Residue replacements in a nanobody directed at a Catalinimonas protein

The target was a nucleotidyltransferase domain-containing protein from Catalinimonas.

Target sequence: MKIHNNIPQQVKEAVLALDSEAEVVLFGSQARGDSHEESDWDFLIISDKLAQKEEKRRLRSVLLDMELQDEVIISQIVMTPNEWKRSTGMPLYEEITNEGQWV

Starting nanobody binder, numbered sequentially rather than by an antibody scheme: QVQLVESGGGLVQAGGSLRLSCAASGRFFDLLIMAWFRQAPGKEREFVAAVRGGGKTDYADSVKGRFTISRDNAKNTVFLQMNSLKPEDTAVYYCAALRLGGNYNLRGYYDYWGQGTQVTVSS

All structures and changes in binding described here were computed predictions, and none was measured in the laboratory.

(1) The first mutant combined Leu32Arg in the binder's CDR1 with Gly54Ser in CDR2. In the starting design, which served as the initial reference, Leu32 lay against target Trp102, and the Gly54 backbone was hydrogen-bonded to target Thr97 and Asn98. Predicted binding fell sharply relative to the reference. The mutant could not be placed reliably on the target and was discarded. A charge beside the indole ring or a side chain in the glycine-rich turn may have been responsible, but the two effects could not be separated.

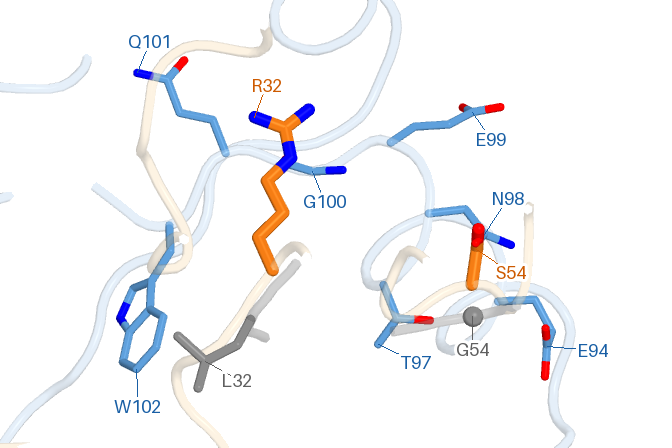
Leu32Arg and Gly54Ser superposed on the reference pose near target Thr97, Asn98 and Trp102, with old side chains in gray, new ones in orange and target residues in blue. Here and below, any dashes link polar atoms that lie close in one sampled model; the text counts only contacts that most of the models share.

(2) Arg52Gly and Arg99Ser were introduced together. Binder Arg52 contacted target Asn98 and bonded to its backbone, while binder Arg99 rested on target Trp102 and bonded to the Val103 backbone, close to the like charge of Lys12. The computed outcome was a steep decline in binding, and the reference was retained. No dependable arrangement of the complex emerged. Shortening both arginines probably removed useful packing and hydrogen bonding, outweighing any relief of repulsion from Lys12.

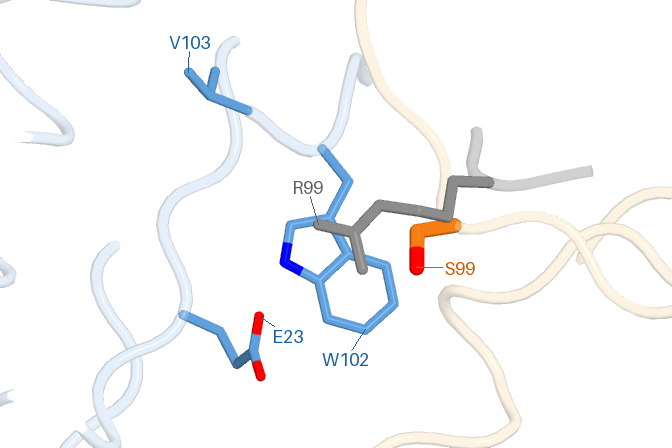
Arg99Ser beside target Glu23, Trp102 and Val103.

(3) Gly53Ala was paired with Arg99His. Binder Gly53 shared a main-chain hydrogen bond with target Thr97, and Arg99 reached target Trp102 and Val103. On this prediction, the pair would make binding much weaker than that of the reference, and it was not adopted. The binding geometry was left uncertain. An added methyl group may have strained the turn, or histidine may have lacked the reach of arginine.

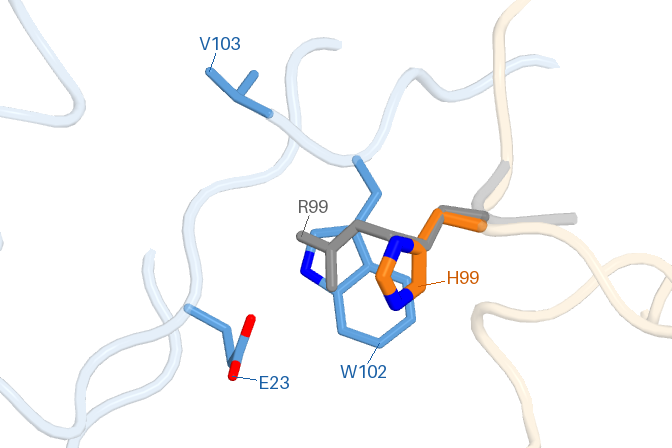
Arg99His with target Glu23, Trp102 and Val103.

(4) Leu100Tyr altered a CDR3 residue that touched target Thr97 and Gly100 and formed a backbone hydrogen bond with target Trp102. The mutant was predicted to bind about as well as the reference, which stayed in place. Tyr100 lay against target Gln101, and the former contacts, including the backbone bond, were absent. This suggested that the position could trade one set of neighbours for another at little cost.

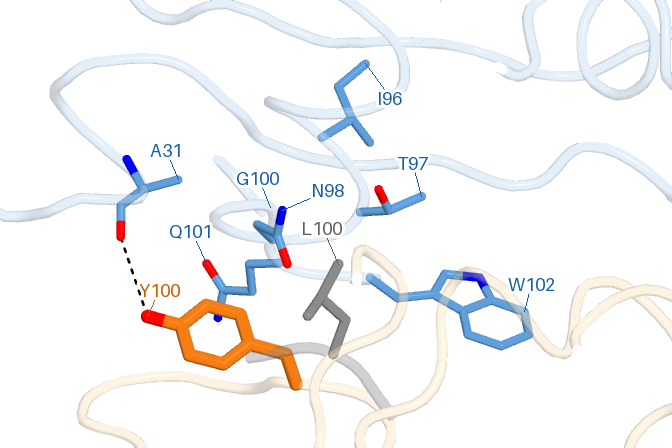
Leu100Tyr among target Thr97, Gly100, Gln101 and Trp102.

(5) Gly53Ser added a small polar side chain where the binder's backbone bonded to that of target Thr97. Modelled binding went down against the reference, and the replacement was dropped. Ser53 touched Thr97, but binder residues 53 and 54 both lost their bonds to its backbone. Binder Arg52 also ceased to pack against target Asn98, as did Phe28 against target Trp84. Glycine probably allowed a close approach or backbone conformation that even a small side chain disturbed.

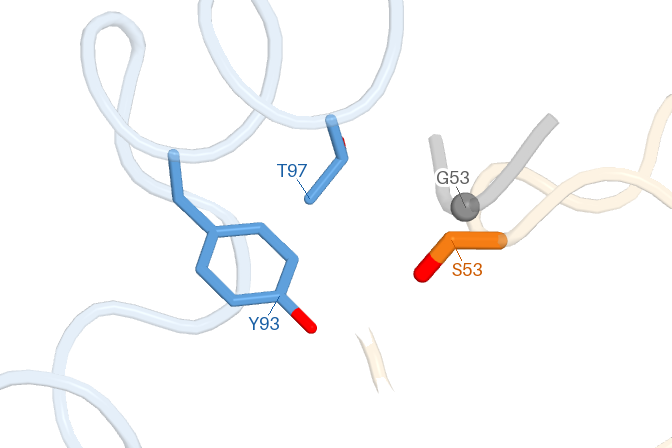
Gly53Ser near target Tyr93 and Thr97.

(6) Leu31Arg replaced a CDR1 leucine that rested against target Trp102. The predicted result was a large decline in binding, so the reference was kept. No trustworthy pose was obtained from which to read new contacts. Since this replacement was made alone, the loss could be assigned to position 31, where a charged group was probably ill suited to the largely nonpolar surroundings of the tryptophan.

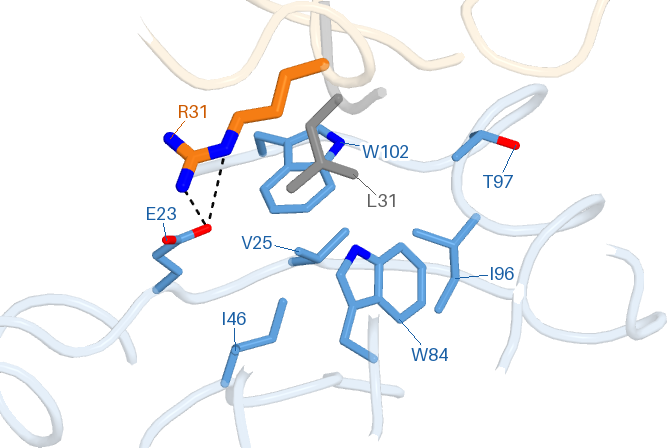
Leu31Arg with target Val25, Ile46, Trp84 and Trp102.

(7) Phe28Pro was combined with Arg52Ala. Binder Phe28 spanned target Glu23, Ile46, Pro81, Trp84 and Trp102, while Arg52 engaged target Asn98. According to the prediction, these replacements would leave binding far weaker than in the reference, and neither was carried forward. The binder had no well-defined position on the target. Proline may have removed packing and distorted CDR1, although truncation of Arg52 could also have contributed.

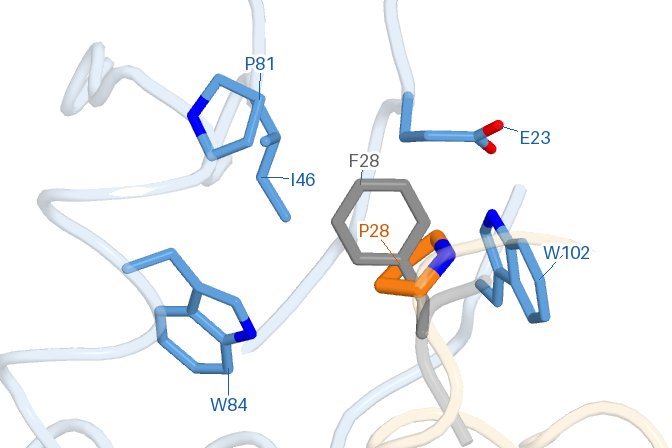
Phe28Pro with target Glu23, Ile46, Pro81, Trp84 and Trp102.

(8) Phe28Met exchanged the same broadly contacting ring for a flexible, nonpolar chain. The binder was expected to be roughly on par with the reference, which was unchanged. Met28 retained only target Glu23 and Trp102 as partners, but binder Arg27 gained a salt bridge to Glu23, and binder Asn73 a hydrogen bond to target Tyr93. These additions may have offset the reduced packing, and an aromatic ring did not appear essential here.

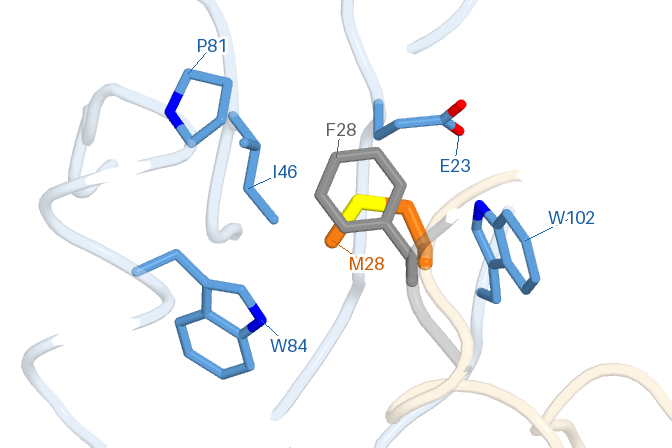
Phe28Met near target Glu23, Ile46, Pro81, Trp84 and Trp102.

(9) Asp30Tyr and Arg99Val were made together. Binder Asp30 both touched and hydrogen-bonded to target Trp84 and Tyr93, and Arg99 contacted target Trp102 and Val103. Computed binding dropped far below that of the reference, and the mutant was set aside. Its interface could not be modelled with confidence. Tyrosine was perhaps too large to reproduce the aspartate's bonds, and the valine side chain could not bond to Val103, but neither effect was isolated.

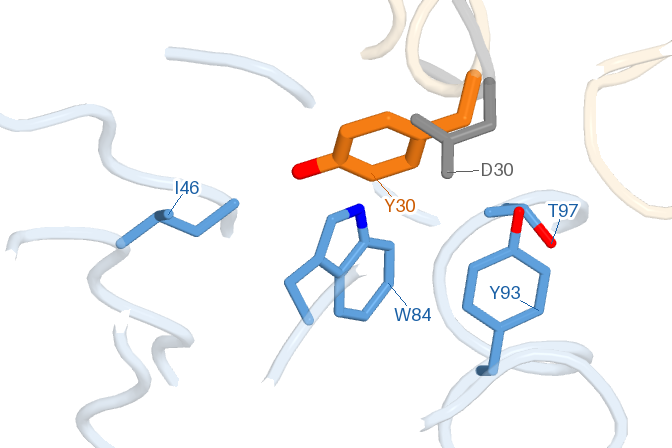
Asp30Tyr superposed on the reference pose, with target Ile46, Trp84, Tyr93 and Thr97.

(10) Lys56Gln accompanied Leu100Thr. Binder Lys56 contacted target Asn98 and formed a salt bridge with target Glu99, while Leu100 met target Thr97, Gly100 and Trp102. The predicted outcome was essentially no change in binding, and the reference stood. Gln56 kept the packing and backbone hydrogen bond to Asn98 but lacked the salt bridge. Thr100 touched target Gln101, and binder Arg99 took over the main-chain bond to Trp102. The salt bridge therefore seemed dispensable, at least in this combination.

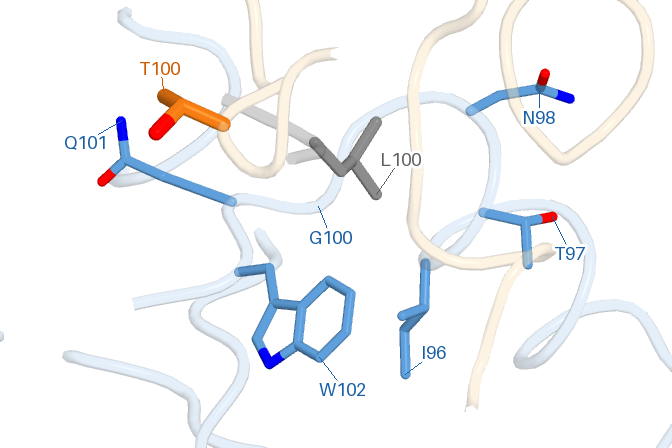
Leu100Thr beside target Thr97, Gly100, Gln101 and Trp102.

(11) Leu32Tyr placed an aromatic ring where the binder's leucine had touched target Trp102. On this prediction, the replacement would make binding stronger, and the mutant became the reference. Tyr32 lay against the same tryptophan, so no new partner accounted for the gain. A broad, flat ring plausibly complemented the indole better than a branched aliphatic chain.

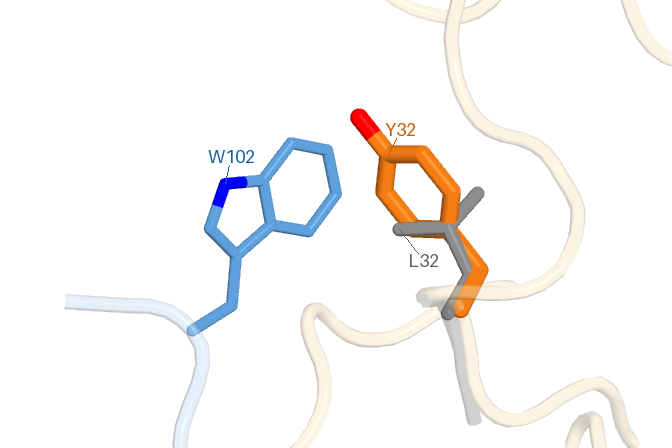
Leu32Tyr next to target Trp102.

(12) Leu100Gln was introduced into the Tyr32 reference, in which the leucine still packed against target Thr97 and Gly100 and bonded through its backbone to target Trp102. Predicted affinity was about level with the reference, and leucine was retained. Gln100 preserved the main-chain bond and formed hydrogen bonds to the backbones of target Ile96, Thr97 and Gly100. These probably only repaid the lost packing and the cost of removing water from the amide.

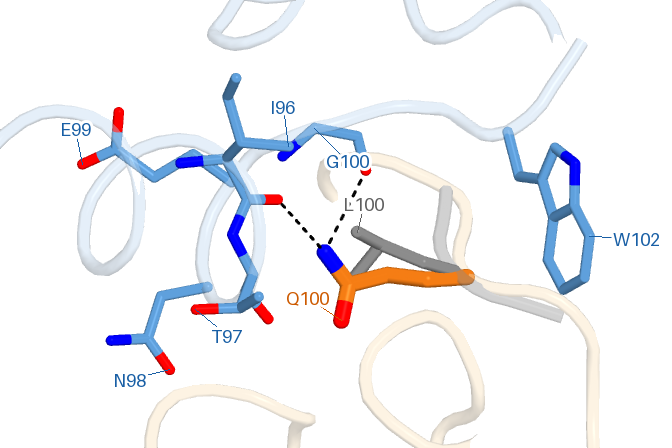
Leu100Gln with target Ile96, Thr97, Gly100 and Trp102.

(13) Arg52Lys and Gly53Glu changed adjacent CDR2 residues that bonded to the backbones of target Asn98 and Thr97, respectively. Modelled binding was down by a wide margin against the reference, and the pair was rejected. No reliable complex was obtained. Given the earlier effect of serine at position 53, the larger, charged glutamate was a likely cause, though a contribution from lysine could not be excluded.

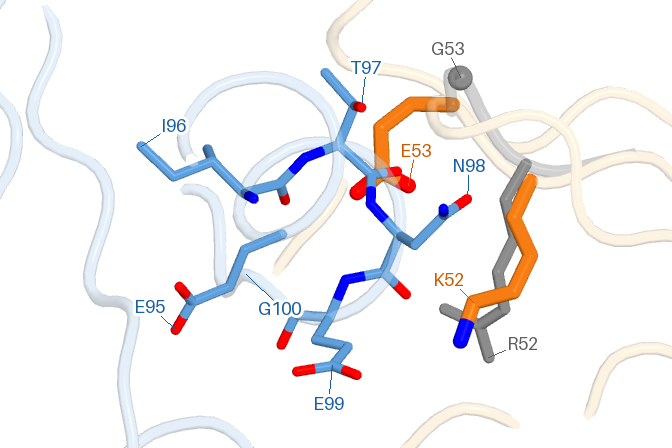
Arg52Lys and Gly53Glu overlaid on the reference pose, along target residues Glu95 to Gly100.

(14) Leu31Gln and Leu100Ser made two binder leucines polar. The former had rested on target Trp102, and the latter had contacted target Thr97, Gly100 and Trp102. The computed outcome was a severe decline in binding, leaving the reference as it was. The mutant's placement was uncertain. Because position 100 had accepted other polar residues, whereas position 31 had not accepted arginine, loss of nonpolar packing at Leu31 was the more plausible, though unproven, explanation.

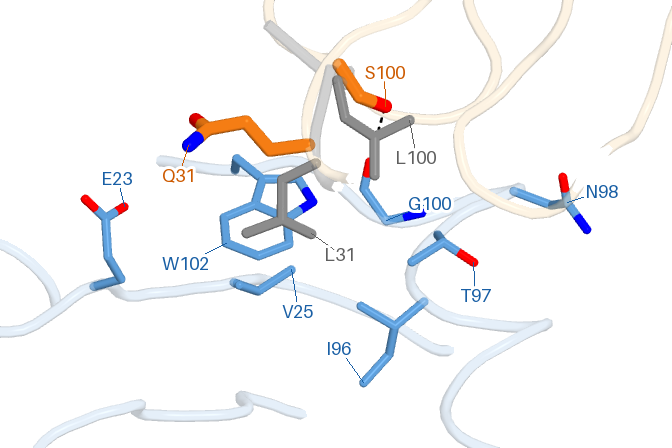
Leu31Gln and Leu100Ser with target Val25, Thr97, Gly100 and Trp102.

(15) Asp30Arg was combined with Gly53Ser. Binder Asp30 had hydrogen-bonded to target Trp84 and Tyr93, and Gly53 to target Thr97. The prediction indicated that binding would be far weaker than in the reference, and the mutant was not kept. Its contacts could not be assigned reliably. Serine had already been unfavorable alone in the starting design, and arginine probably added to the damage by replacing a compact hydrogen-bond acceptor with a long donor.

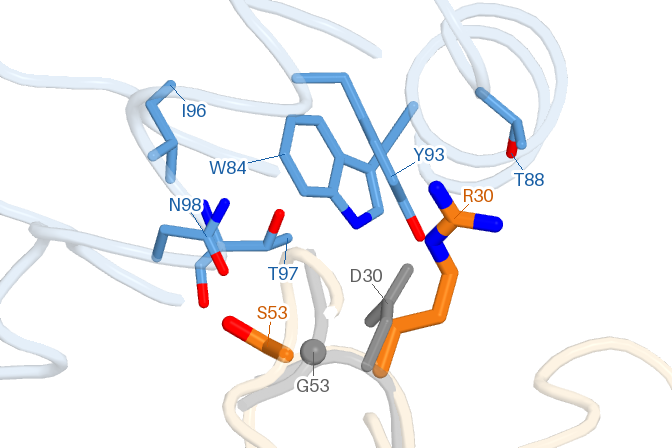
Asp30Arg and Gly53Ser overlaid on the reference pose near target Trp84, Tyr93 and Thr97.

(16) Gly54Arg was paired with Leu100Phe. The backbone of binder Gly54 had bonded to target Thr97 and Asn98, and Leu100 had met target Thr97, Gly100 and Trp102. The binder was predicted to be much looser than the reference, which was retained. Phe100 kept the contacts with Gly100 and Trp102, whereas Arg54 lay against target Glu94. Binder residues 53 to 56 all lost their backbone bonds to Thr97 or Asn98, although Arg52 found new contacts with target Thr97, Glu99 and Gly100. Displacement of the CDR2 turn by the introduced arginine seemed the likeliest cause.

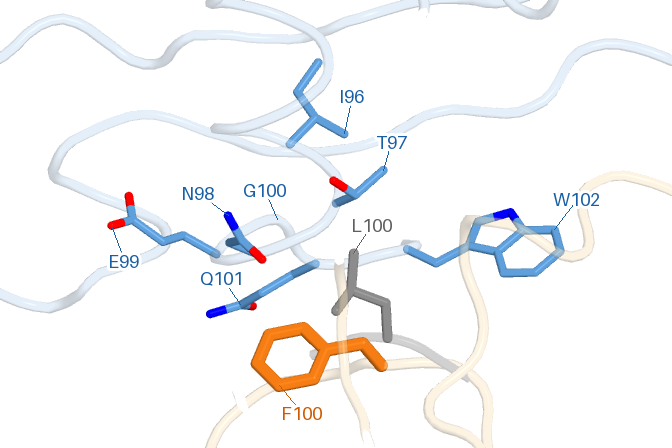
Leu100Phe among target Thr97, Gly100, Gln101 and Trp102.

(17) Phe28Tyr was made together with Tyr104Ala in CDR3. Binder Phe28 touched target Glu23, Ile46, Pro81, Trp84 and Trp102, and in this reference binder Tyr104 bonded to the backbone of target Ala31. Predicted binding went up, and the mutant became the reference. Tyr28 kept the ring's partners except Pro81, while Ala104 made no persistent contact with the target. The contacts did not explain the gain, and neither replacement could be credited alone.

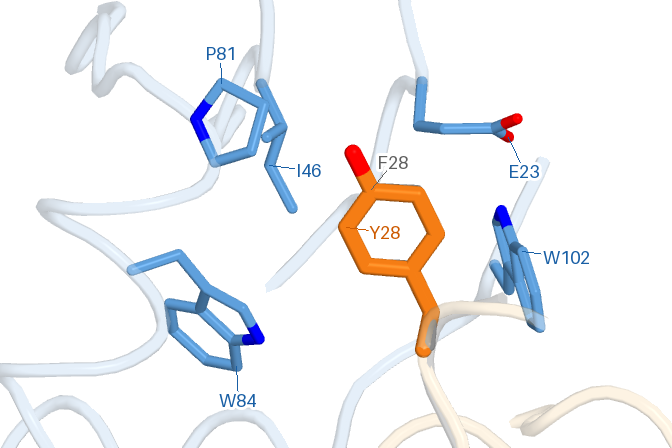
Phe28Tyr with target Glu23, Ile46, Pro81, Trp84 and Trp102.

(18) Ile33Val in CDR1 and Leu98Ala in CDR3 shortened two binder residues that had no consistent contact with the target. The computed outcome was an improvement in binding over the reference, and both were carried forward. Neither new residue engaged the target steadily, but binder Arg99 gained a salt bridge with target Glu23. The smaller side chains may have let the loops settle so that Arg99 reached the carboxylate, although their separate contributions were unknown.

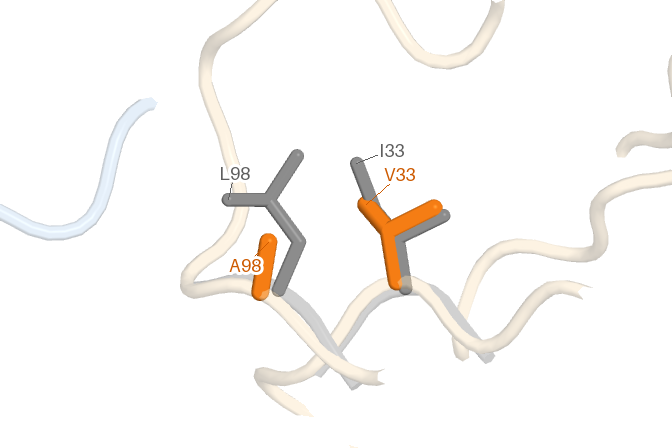
Ile33Val and Leu98Ala in the binder, with no target residue near enough to be drawn.

The best design overall carried Phe28Tyr, Leu32Tyr, Ile33Val, Leu98Ala and Tyr104Ala. Its interface was modelled with confidence, and its predicted binding was far better than that of the starting nanobody.

Final sequence: QVQLVESGGGLVQAGGSLRLSCAASGRYFDLYVMAWFRQAPGKEREFVAAVRGGGKTDYADSVKGRFTISRDNAKNTVFLQMNSLKPEDTAVYYCAAARLGGNANLRGYYDYWGQGTQVTVSS

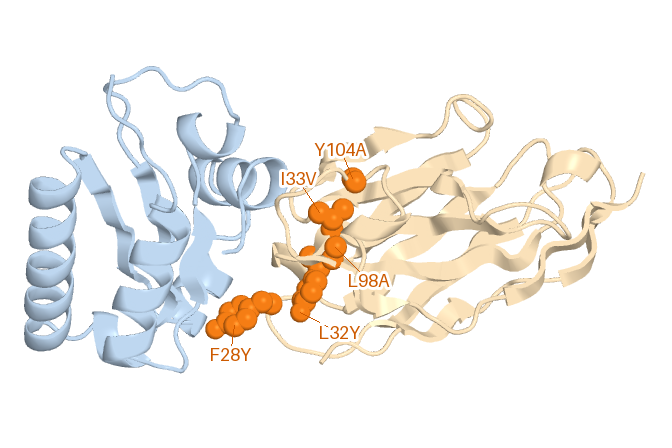
The whole final complex, with the target in pale blue, the binder in pale orange and side chains that differ from the start as orange spheres.

Taken together, the predictions favored a binder whose CDR1 covered the nonpolar surface formed by target Val25, Ile46, Trp84 and Trp102. Binder position 28 suited a sizeable, largely nonpolar side chain, with phenylalanine, methionine and tyrosine all accommodated. Leucine was favored at position 31, where it finally touched Val25, Trp84 and Trp102, and tyrosine at position 32 was the only replacement shown to help on its own. Beside this patch, binder Asp30 supplied a short acceptor for target Trp84 and Tyr93.

The predictions also favored keeping the binder's glycines at positions 53 to 55, whose backbone bonded to target Thr97 and Asn98, although Gly55 itself was never varied. Binder Arg52 beside Asn98, and Arg99 beside target Glu23, Trp102 and Val103, appeared worth retaining, but both were replaced only in double mutants. Binder position 100 accepted tyrosine, threonine or glutamine without benefit, and position 56 did not seem to need a charge. Smaller residues at binder positions 33 and 98 were favored as a pair, probably through an indirect effect.

The changes most clearly disfavored were arginine at binder position 31 and an added side chain at position 53. On the weaker evidence of paired replacements, the predictions also argued against proline at 28, bulky residues at 30, glutamine at 31, arginine at 32 and side chains at 54.